# Side-chain changes in a minibinder against 6-carboxy-5,6,7,8-tetrahydropterin synthase

The target is 6-carboxy-5,6,7,8-tetrahydropterin synthase, represented by this sequence: MKIGTFFGFEAAHVLPHHPGKCSRLHGHSYRLEIVVEGPLQHAGPAAGMVMDFGDLKAVVRRTVIDVLDHSDLNAAIPNPTAEEIAAWIWGHLERELPMLHRVVLWETATAYAAIER

The starting design is a helical minibinder of 83 residues: RIITFEDLEGLDADEILDLLNDNEKNVSLSREDIDRLMEKLIDAFENRVMDRGDVAVAIVLLRKIGSDFESDEEKDAFFDRYR

The predicted pose of the binder on its target:
């Protein structure tokens, strides 16, 4: 069974090897989609759930959103393309979420990078 | 030369961002100056002159420029008011 949630955050970055406007500090409104996959729980307060949505959201907020939101992405990621940012997010989340199945990062309303198991 | 609040005061939001982006290391602003600039930039955002990404750039640049803070925690609390 798969469950998912999404987040928005704003961040600034420079693509040091790209010509034009991307070589100056600029910002995006990112959309982050997170999917976990696992069996339904059969007992306790999370019975009938893969995991509590509140717990999923809390892990993603403290691990990713609180770190990246309103930040200079180049401080953590030397060449922060959508693909490299998605890879950074995957690497940090999989340590906290063994059931992590998919990360989708929208850099704009129409363009995304994704990592899936 | 060092750019101060007086050099920025008469500029529009886009001109302020461009000047800060191009001159980061040659700008000197007090906390009060940063508050005044942020209020102007938020007003520009509310009037649809700037987007949320532009506000994030402004916060990143002004954090780099701001030196009148006793700790990283104080700087974080100061800028959290504008997020």
């Amino acid at each position: 069974m798969k469950i998912g949630t999404f987040f928005g955050f704003e961040a600034a970055h420079v693509l040091p090897h790209h010509p034009g406007k991307c070589s100056r500090l600029h910002g995006h409104s990112y959309r982050l989609e997170i999917v976990v996959e696992g069996p339904l729980q059969h007992a306790g307060p999370a019975a009938g759930m893969v995991m509590d949505f509140g717990d999923l959201k809390a892990v993603v907020r403290r691990t990713v959103i609180d770190v990246l939101d309103h930040s200079d992405l180049n401080a953590a990621i030397p060449n922060p393309t959508a693909e490299e940012i998605a890879a950074w997010i995957w690497g940090h989340l999989e340590r906290e979420l063994p059931m992590l199945h998919r990360v989708v990062l929208w850099e704009t309303a129409t363009a995304y990078a994704a990592i899936e198991r | 030369r060092i750019i101060t609040f007086e050099d920025l005061e008469g500029l529009d939001a886009d001109e302020i961002l461009d000047l800060l982006n191009d001159n980061e290391k040659n700008v000197s602003l007090s906390r009060e100056d940063i508050d005044r600039l942020m209020e102007k930039l938020i007003d520009a955002f509310e009037n649809r002159v700037m987007d949320r990404g532009d506000v994030a750039v402004a916060i990143v640049l002004l954090r780099k420029i701001g030196s009148d803070f006793e700790s990283d925690e104080e700087k974080d609390a100061f800028f959290d008011r504008y997020r």

The site on the target comprises strand residues around Glu10, Ala12 and His26, flanked by one loop bearing Arg24 and Leu25 and another running from Asp69 to Asp72. The binder lays helix 3 across this surface, while helix 1 meets the first loop and the C-terminus meets the second. All structures and binding effects described here are predicted by computation, and none is measured.

Each candidate changes the best binder so far, called the baseline, which is initially the starting design.

## 1. Positions 22, 56 and 60

With aspartate 22 to glutamate, alanine 56 to asparagine and valine 60 to tyrosine in place, the binder is predicted to fall far short of the baseline. Originally, Asp22 pairs with target Arg24, Ala56 rests on target Glu10 and Ala11, and Val60 fits against target Ala12, Ser71 and Asp72. The candidate cannot be placed reliably. Every replacement is larger, so crowding is plausible, and all are dropped.

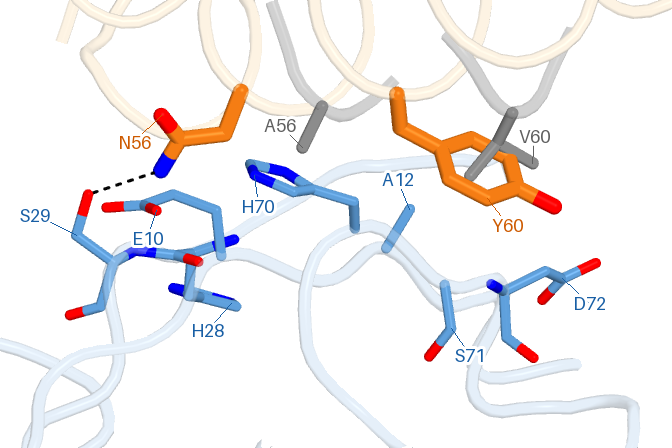
Valine 60 to tyrosine and alanine 56 to asparagine near target Glu10, Ala12 and Asp72, with old side chains gray, new ones orange and target residues blue. The close-ups each come from a single predicted structure, whose polar contacts are dashed; the discussion ignores those that don't recur across predictions.

## 2. Positions 60, 64 and 83

Valine 60 to isoleucine, lysine 64 to glutamate and arginine 83 to glutamate give a predicted impairment of binding. In the baseline, which stands, Lys64 and Arg83 form salt bridges with target Asp72 and Asp69, respectively. The new contacts are uncertain, but glutamates would probably be repelled by this acidic loop, obscuring any effect of the isoleucine.

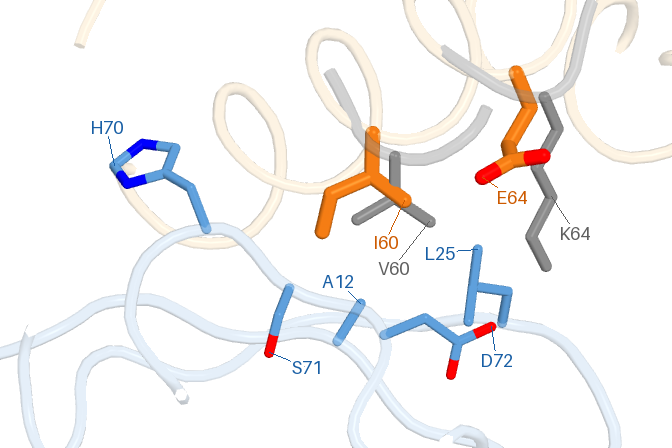
Valine 60 to isoleucine and lysine 64 to glutamate near target Ala12, Ser71 and Asp72.

## 3. Positions 18, 51 and 64

Binding is modelled for aspartate 18 to arginine, aspartate 51 to isoleucine and lysine 64 to glutamine, which together hurt it severely and are discarded. Baseline Asp18 and Lys64 pair with target Arg24 and Asp72, while Asp51 has no stable partner. No dependable arrangement emerges, perhaps because the first pair becomes repulsive as the second loses its positive charge.

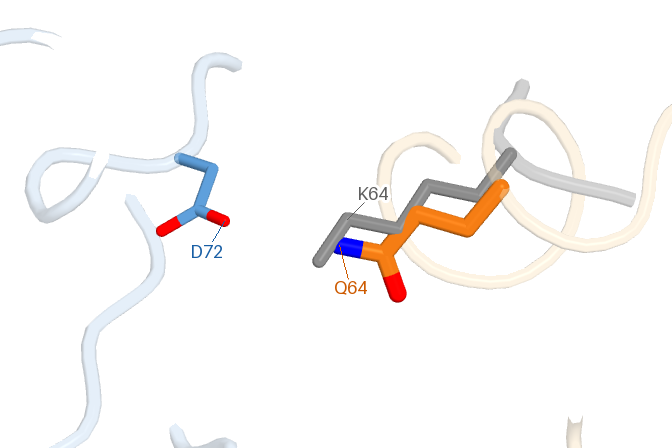
Lysine 64 to glutamine beside target Asp72.

## 4. Positions 56, 64 and 77

With alanine 56 to arginine, lysine 64 to leucine and alanine 77 to glutamate, the modelled association deteriorates sharply, so the baseline remains. The candidate's geometry is unresolved. Arginine may be too long for the place Ala56 occupies against target Glu10 and Ala11, and leucine cannot keep the salt bridge to target Asp72. Binder Ala77, in helix 4, has no regular contact to lose.

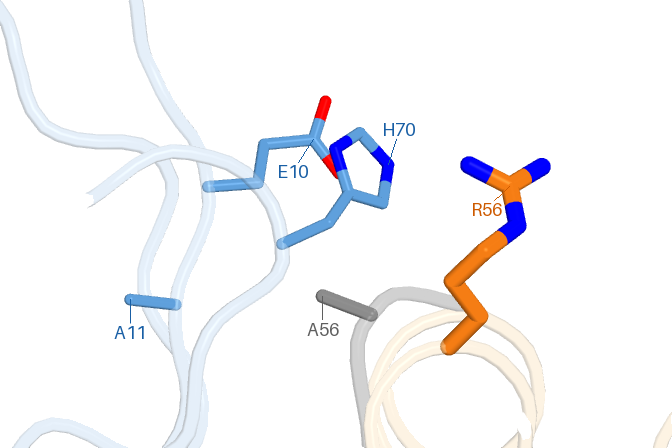
Alanine 56 to arginine near target Glu10, Ala11 and His70.

## 5. Positions 21 and 60

Owing to asparagine 21 to phenylalanine and valine 60 to histidine, the complex is predicted to weaken greatly, and neither change is kept. Binder Asn21 hydrogen-bonds to the backbone of target Leu25, which a phenylalanine side chain cannot do. Histidine may also fit poorly in the valine's place beside target Ala12, although there is no trustworthy structure to confirm this.

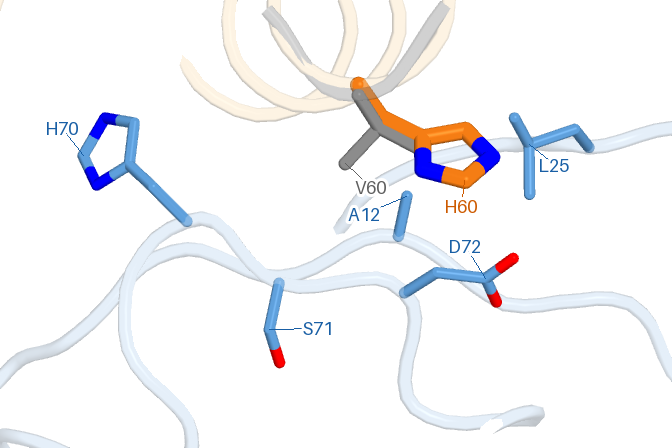
Valine 60 to histidine, overlaid on the baseline pose, near target Ala12, Ser71 and Asp72.

## 6. Positions 53 and 57

With glycine 53 to alanine and valine 57 to leucine in place, the binder is expected to outbind the baseline. Gly53 only grazes target Glu10, Gly27, His28 and Ser29, whereas alanine settles against Gly27 and His28. Leu57 retains the valine's contacts with target Leu25 and His26, and binder Ala56 gains contact with target His70.

These modest enlargements probably fill space beneath helix 3, and both new residues favor a helix more than those they replace. Their contributions cannot be separated, and both enter the new baseline.

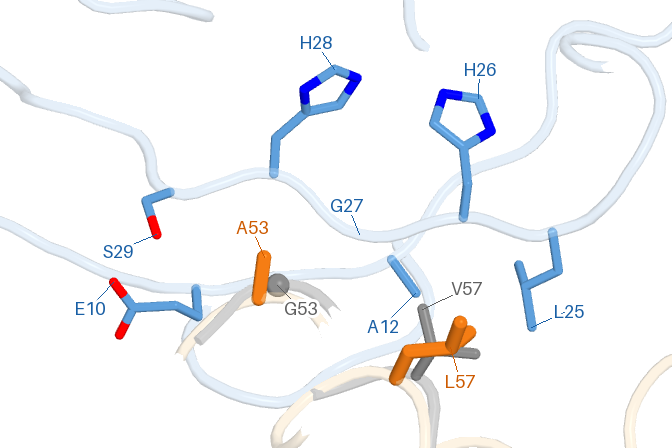
Valine 57 to leucine and glycine 53 to alanine along target Leu25 to Ser29.

## 7. Positions 52 and 83

Arginine 52 to lysine and arginine 83 to lysine give a predicted improvement, and both are carried forward. Lys52 lies against target Glu10, as the arginine does. Lys83 stays against target His70 but lacks the arginine's salt bridge and backbone hydrogen bond with target Asp69. Both positions remain positive near acidic target residues, but the contacts do not explain the gain.

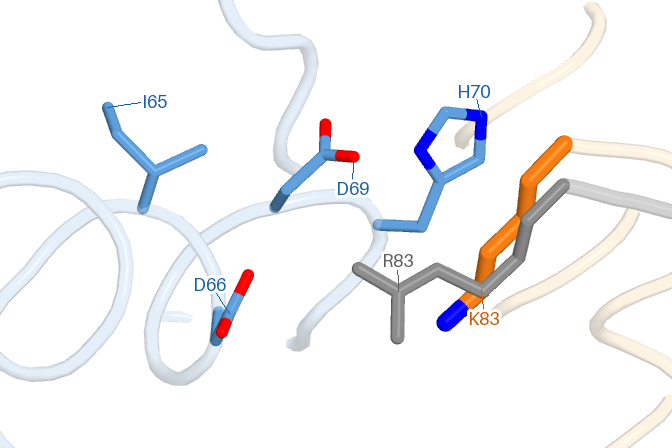
Arginine 83 to lysine near target Asp66, Asp69 and His70.

## 8. Positions 52 and 57

Binding is computed for lysine 52 to tyrosine and leucine 57 to glycine, which hurt it badly and are set aside. Baseline Lys52 meets target Glu10, and Leu57 covers target Leu25 and His26. The candidate finds no convincing position. Glycine removes the leucine's packing surface and may loosen helix 3, while tyrosine gives up a positive charge beside an acid.

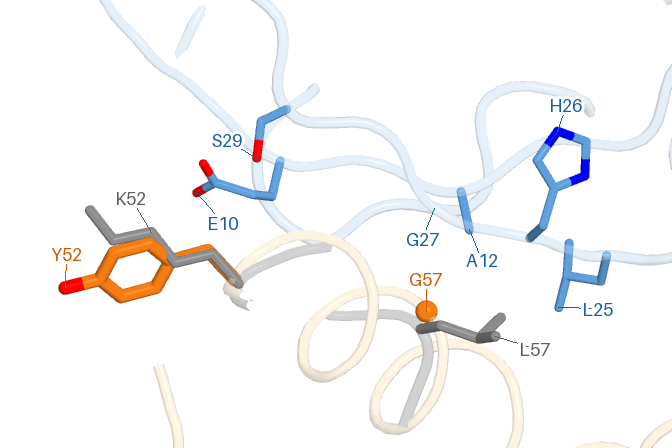
Leucine 57 to glycine and lysine 52 to tyrosine near target Glu10, Leu25 and His26.

## 9. Positions 53 and 57

With alanine 53 to proline and leucine 57 to phenylalanine, the predicted association deteriorates markedly, leaving the baseline in place. Pro53 still touches target Gly27 and His28, and Phe57 still touches target Leu25 and His26. However, binder Asn21 and Leu61 lose their packing against target Arg24 and Leu25, respectively. Proline may distort the helix, or the aromatic ring may hold its neighbors away from the target.

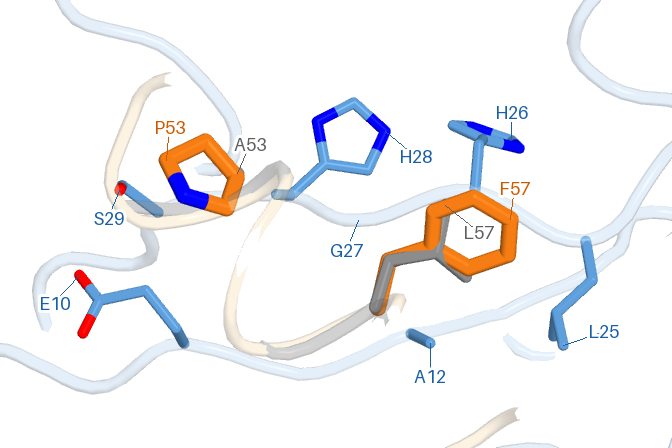
Alanine 53 to proline and leucine 57 to phenylalanine along target Leu25 to Ser29.

## 10. Positions 33 and 45

After aspartate 33 to glutamate and phenylalanine 45 to tyrosine, the complex is predicted to stay about as strong as before. Both positions lie in helix 2, and neither engages the target consistently before or after. Conservative changes outside the interface plausibly matter little, and the baseline is retained without them.

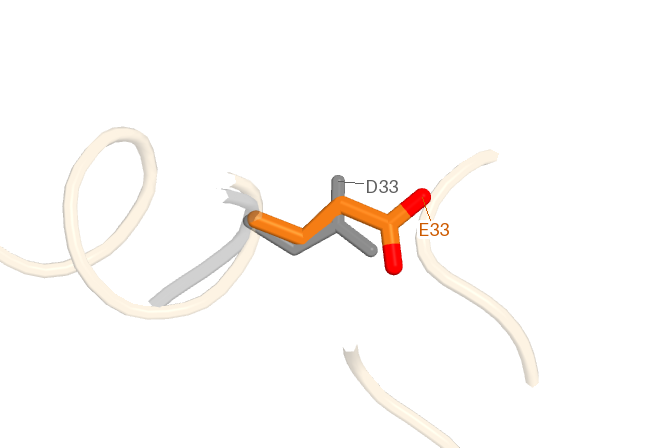
Aspartate 33 to glutamate, with no target residue near enough to be drawn.

## 11. Positions 18 and 57

With aspartate 18 to glutamine and leucine 57 to glutamine in place, the binder is expected to underperform the baseline by a wide margin, and the candidate is dropped. Its placement is uncertain. A neutral Gln18 cannot form the salt bridge to target Arg24, and a polar Gln57 probably suits the surface of target Leu25 and His26 less well than leucine.

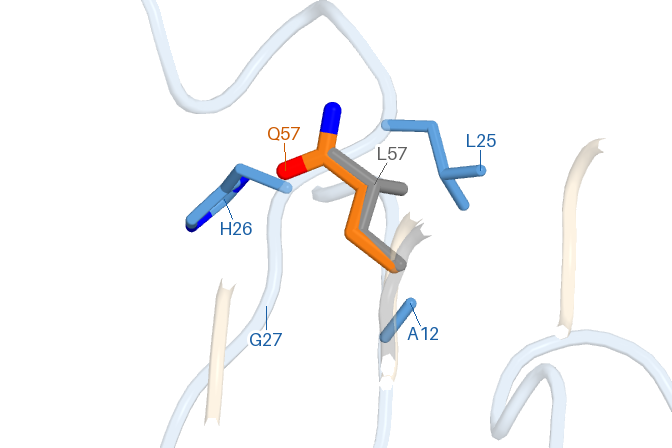
Leucine 57 to glutamine near target Leu25, His26 and Gly27.

## 12. Positions 22, 52 and 60

Aspartate 22 to leucine, lysine 52 to threonine and valine 60 to asparagine give a large predicted impairment and are not adopted. They remove the charges facing target Arg24 and Glu10 and put an amide where valine meets target Ala12, Ser71 and Asp72. Any of these could contribute, and the modelled complex is too uncertain to distinguish them.

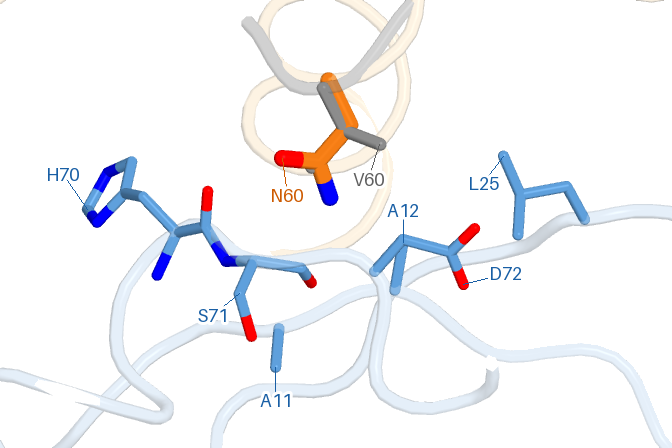
Valine 60 to asparagine, overlaid on the baseline pose, near target Ala12, Ser71 and Asp72.

## 13. Positions 49, 52 and 83

Binding is modelled for valine 49 to aspartate, lysine 52 to arginine and lysine 83 to arginine, which hurt it greatly and are rejected. The binder shifts, and the arginines do not maintain the lysines' contacts with target Glu10 and His70. Binder Asp18 loses its salt bridge to target Arg24, while binder Asn21 and Leu61 lose packing against the same loop.

Both arginines are accommodated in candidate 6, which differs only at position 49, so Asp49 is the likely cause of the shift. Neither valine nor aspartate at this loop position holds a target contact, suggesting an indirect effect.

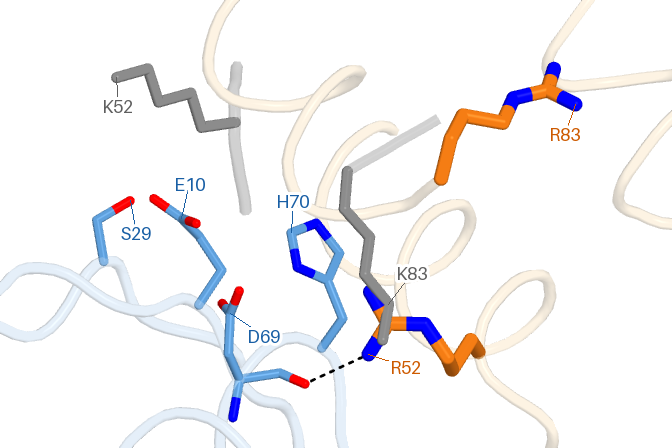
Lysine 83 to arginine and lysine 52 to arginine, with target Glu10, Asp69 and His70.

## 14. Positions 21 and 83

With asparagine 21 to isoleucine and lysine 83 to leucine, the computed association deteriorates steeply, and the baseline stands. Binder Asn21 leans on target Arg24 and hydrogen-bonds to the backbone of target Leu25, while Lys83 touches target His70. No reliable structure results, but losing that hydrogen bond and the positive charge near the acidic loop could both be costly.

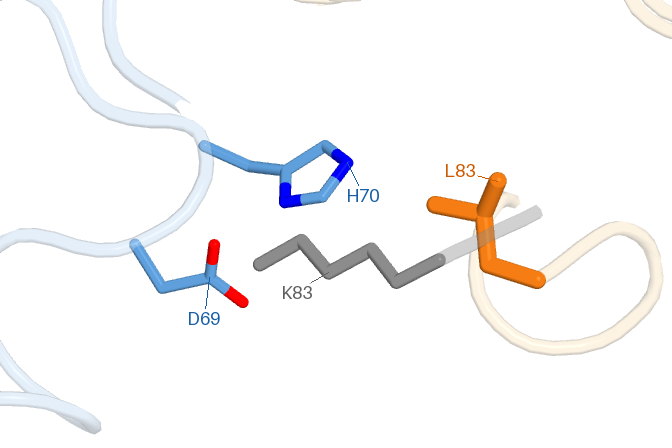
Lysine 83 to leucine, overlaid on the baseline pose, beside target Asp69 and His70.

## 15. Positions 22, 60 and 83

Owing to aspartate 22 to asparagine, valine 60 to histidine and lysine 83 to glutamine, the complex is expected to weaken severely, so none is kept. The binding geometry is again undetermined. The amides remove the charges that meet target Arg24 and the loop around target His70. Histidine may crowd the valine's site by target Ala12, though, as in candidate 5, it is not tested alone.

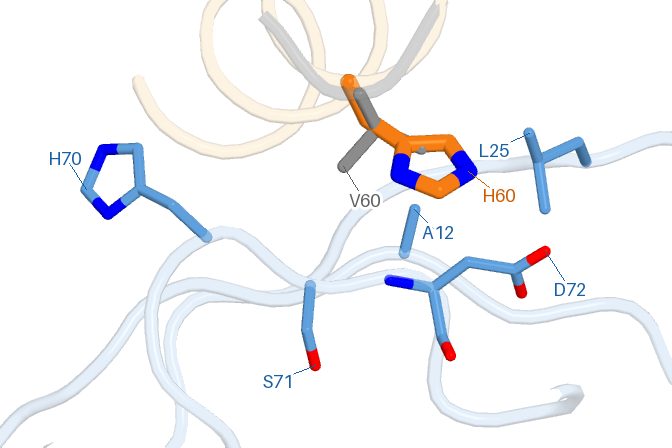
Valine 60 to histidine, overlaid on the baseline pose, among target Ala12, Leu25 and Asp72.

## 16. Positions 32, 53 and 83

With glutamate 32 to aspartate, alanine 53 to glycine and lysine 83 to arginine in place, the binder is predicted to underperform the baseline, which is retained. Position 32 has no lasting target contact in either form. Gly53 only brushes target Gly27 and His28, where alanine packs, while Arg83 regains its salt bridge and backbone hydrogen bond with target Asp69. The result agrees with candidates 6 and 7, and suggests that added polar contacts need not make a better design.

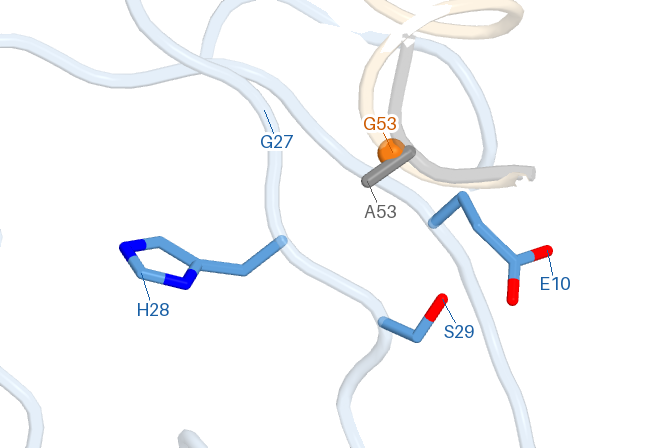
Alanine 53 to glycine near target Glu10, Gly27, His28 and Ser29.

## 17. Positions 53 and 64

Alanine 53 to histidine and lysine 64 to phenylalanine give a severe predicted impairment and are discarded. The candidate has no well-defined position on the target. Histidine probably exceeds the space alanine fills against target Gly27 and His28, and phenylalanine cannot replace the lysine's salt bridge to target Asp72.

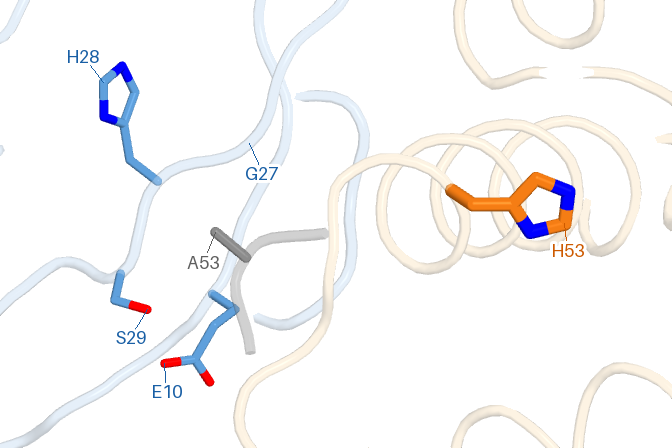
Alanine 53 to histidine, overlaid on the baseline pose, near target Gly27 and His28.

## 18. Positions 52, 57 and 60

Binding is computed for lysine 52 to arginine, leucine 57 to glutamate and valine 60 to asparagine, which hurt it greatly, leaving the baseline unchanged. The new contacts cannot be assigned. Arg52 is tolerated against target Glu10 in earlier designs, so the likelier cause is the arrival of polar groups where leucine and valine cover target Leu25 and Ala12.

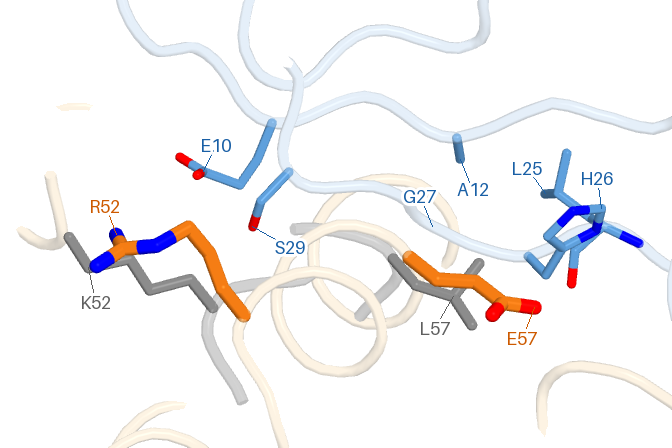
Lysine 52 to arginine and leucine 57 to glutamate, overlaid on the baseline pose, near target Glu10, Leu25 and His26.

## 19. Positions 45, 51 and 79

With phenylalanine 45 to glutamate, aspartate 51 to arginine and phenylalanine 79 to leucine, the predicted association improves, and all three are kept. Unlike the aspartate, Arg51 reaches from its loop to hydrogen-bond with the backbone of target Gly27. Binder Arg63 gains a hydrogen bond to the backbone of target His70, while Lys64 loses packing against target Asp72 but keeps its salt bridge.

Positions 45 and 79 form no persistent target contact before or after. Arg51 therefore offers the most direct explanation, although the other changes could act through the binder's fold.

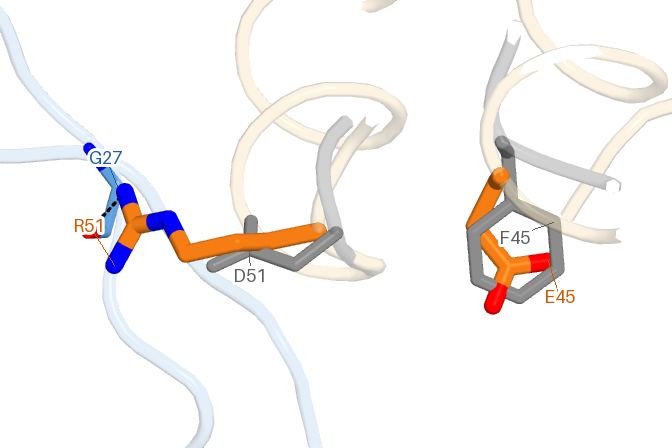
Aspartate 51 to arginine and phenylalanine 45 to glutamate, with target Gly27.

## The resulting design and the target's preferences

Candidate 19 is the best design overall: RIITFEDLEGLDADEILDLLNDNEKNVSLSREDIDRLMEKLIDAEENRVMRKADVALAIVLLRKIGSDFESDEEKDAFLDRYK

It combines the changes of candidates 6, 7 and 19. It is predicted to bind far better than the starting design, and its interface is modelled with confidence.

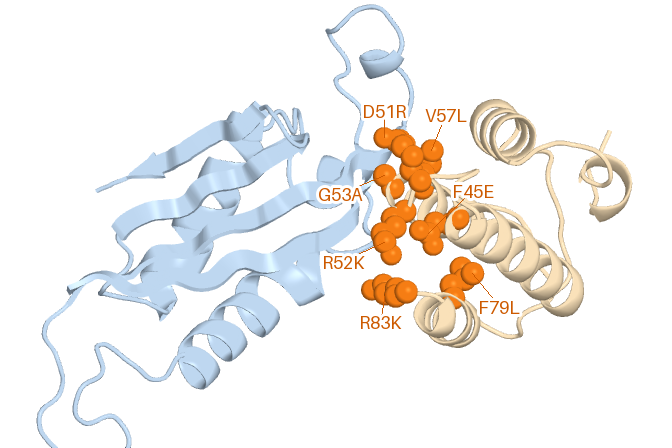
The whole final complex, with the target pale blue, the binder pale orange and side chains that differ from the start as orange spheres.

The predictions favor a helix 3 face of small and medium nonpolar side chains: Ala53 against target Gly27 and His28, Ala56 against target Glu10 and His70, Leu57 against target Leu25 and His26, and Val60 against target Ala12, Ser71 and Asp72.

Around this face they favor complementary charge, with binder Asp18 and Asp22 at target Arg24, and lysines 52, 64 and 83 near target Glu10, Asp72 and Asp69, respectively. In the final model, binder Asn21, Arg51, Arg63 and Lys83 also hydrogen-bond to the target backbone at Leu25, Gly27, His70 and Asp69, in that order.

The predictions disfavor bulky or polar residues on the central face, glycine or proline within it, an aspartate at position 49, and the loss or reversal of the surrounding charge pairs. Because every candidate combines changes, these preferences are firmer as an overall pattern than as rules for any single position.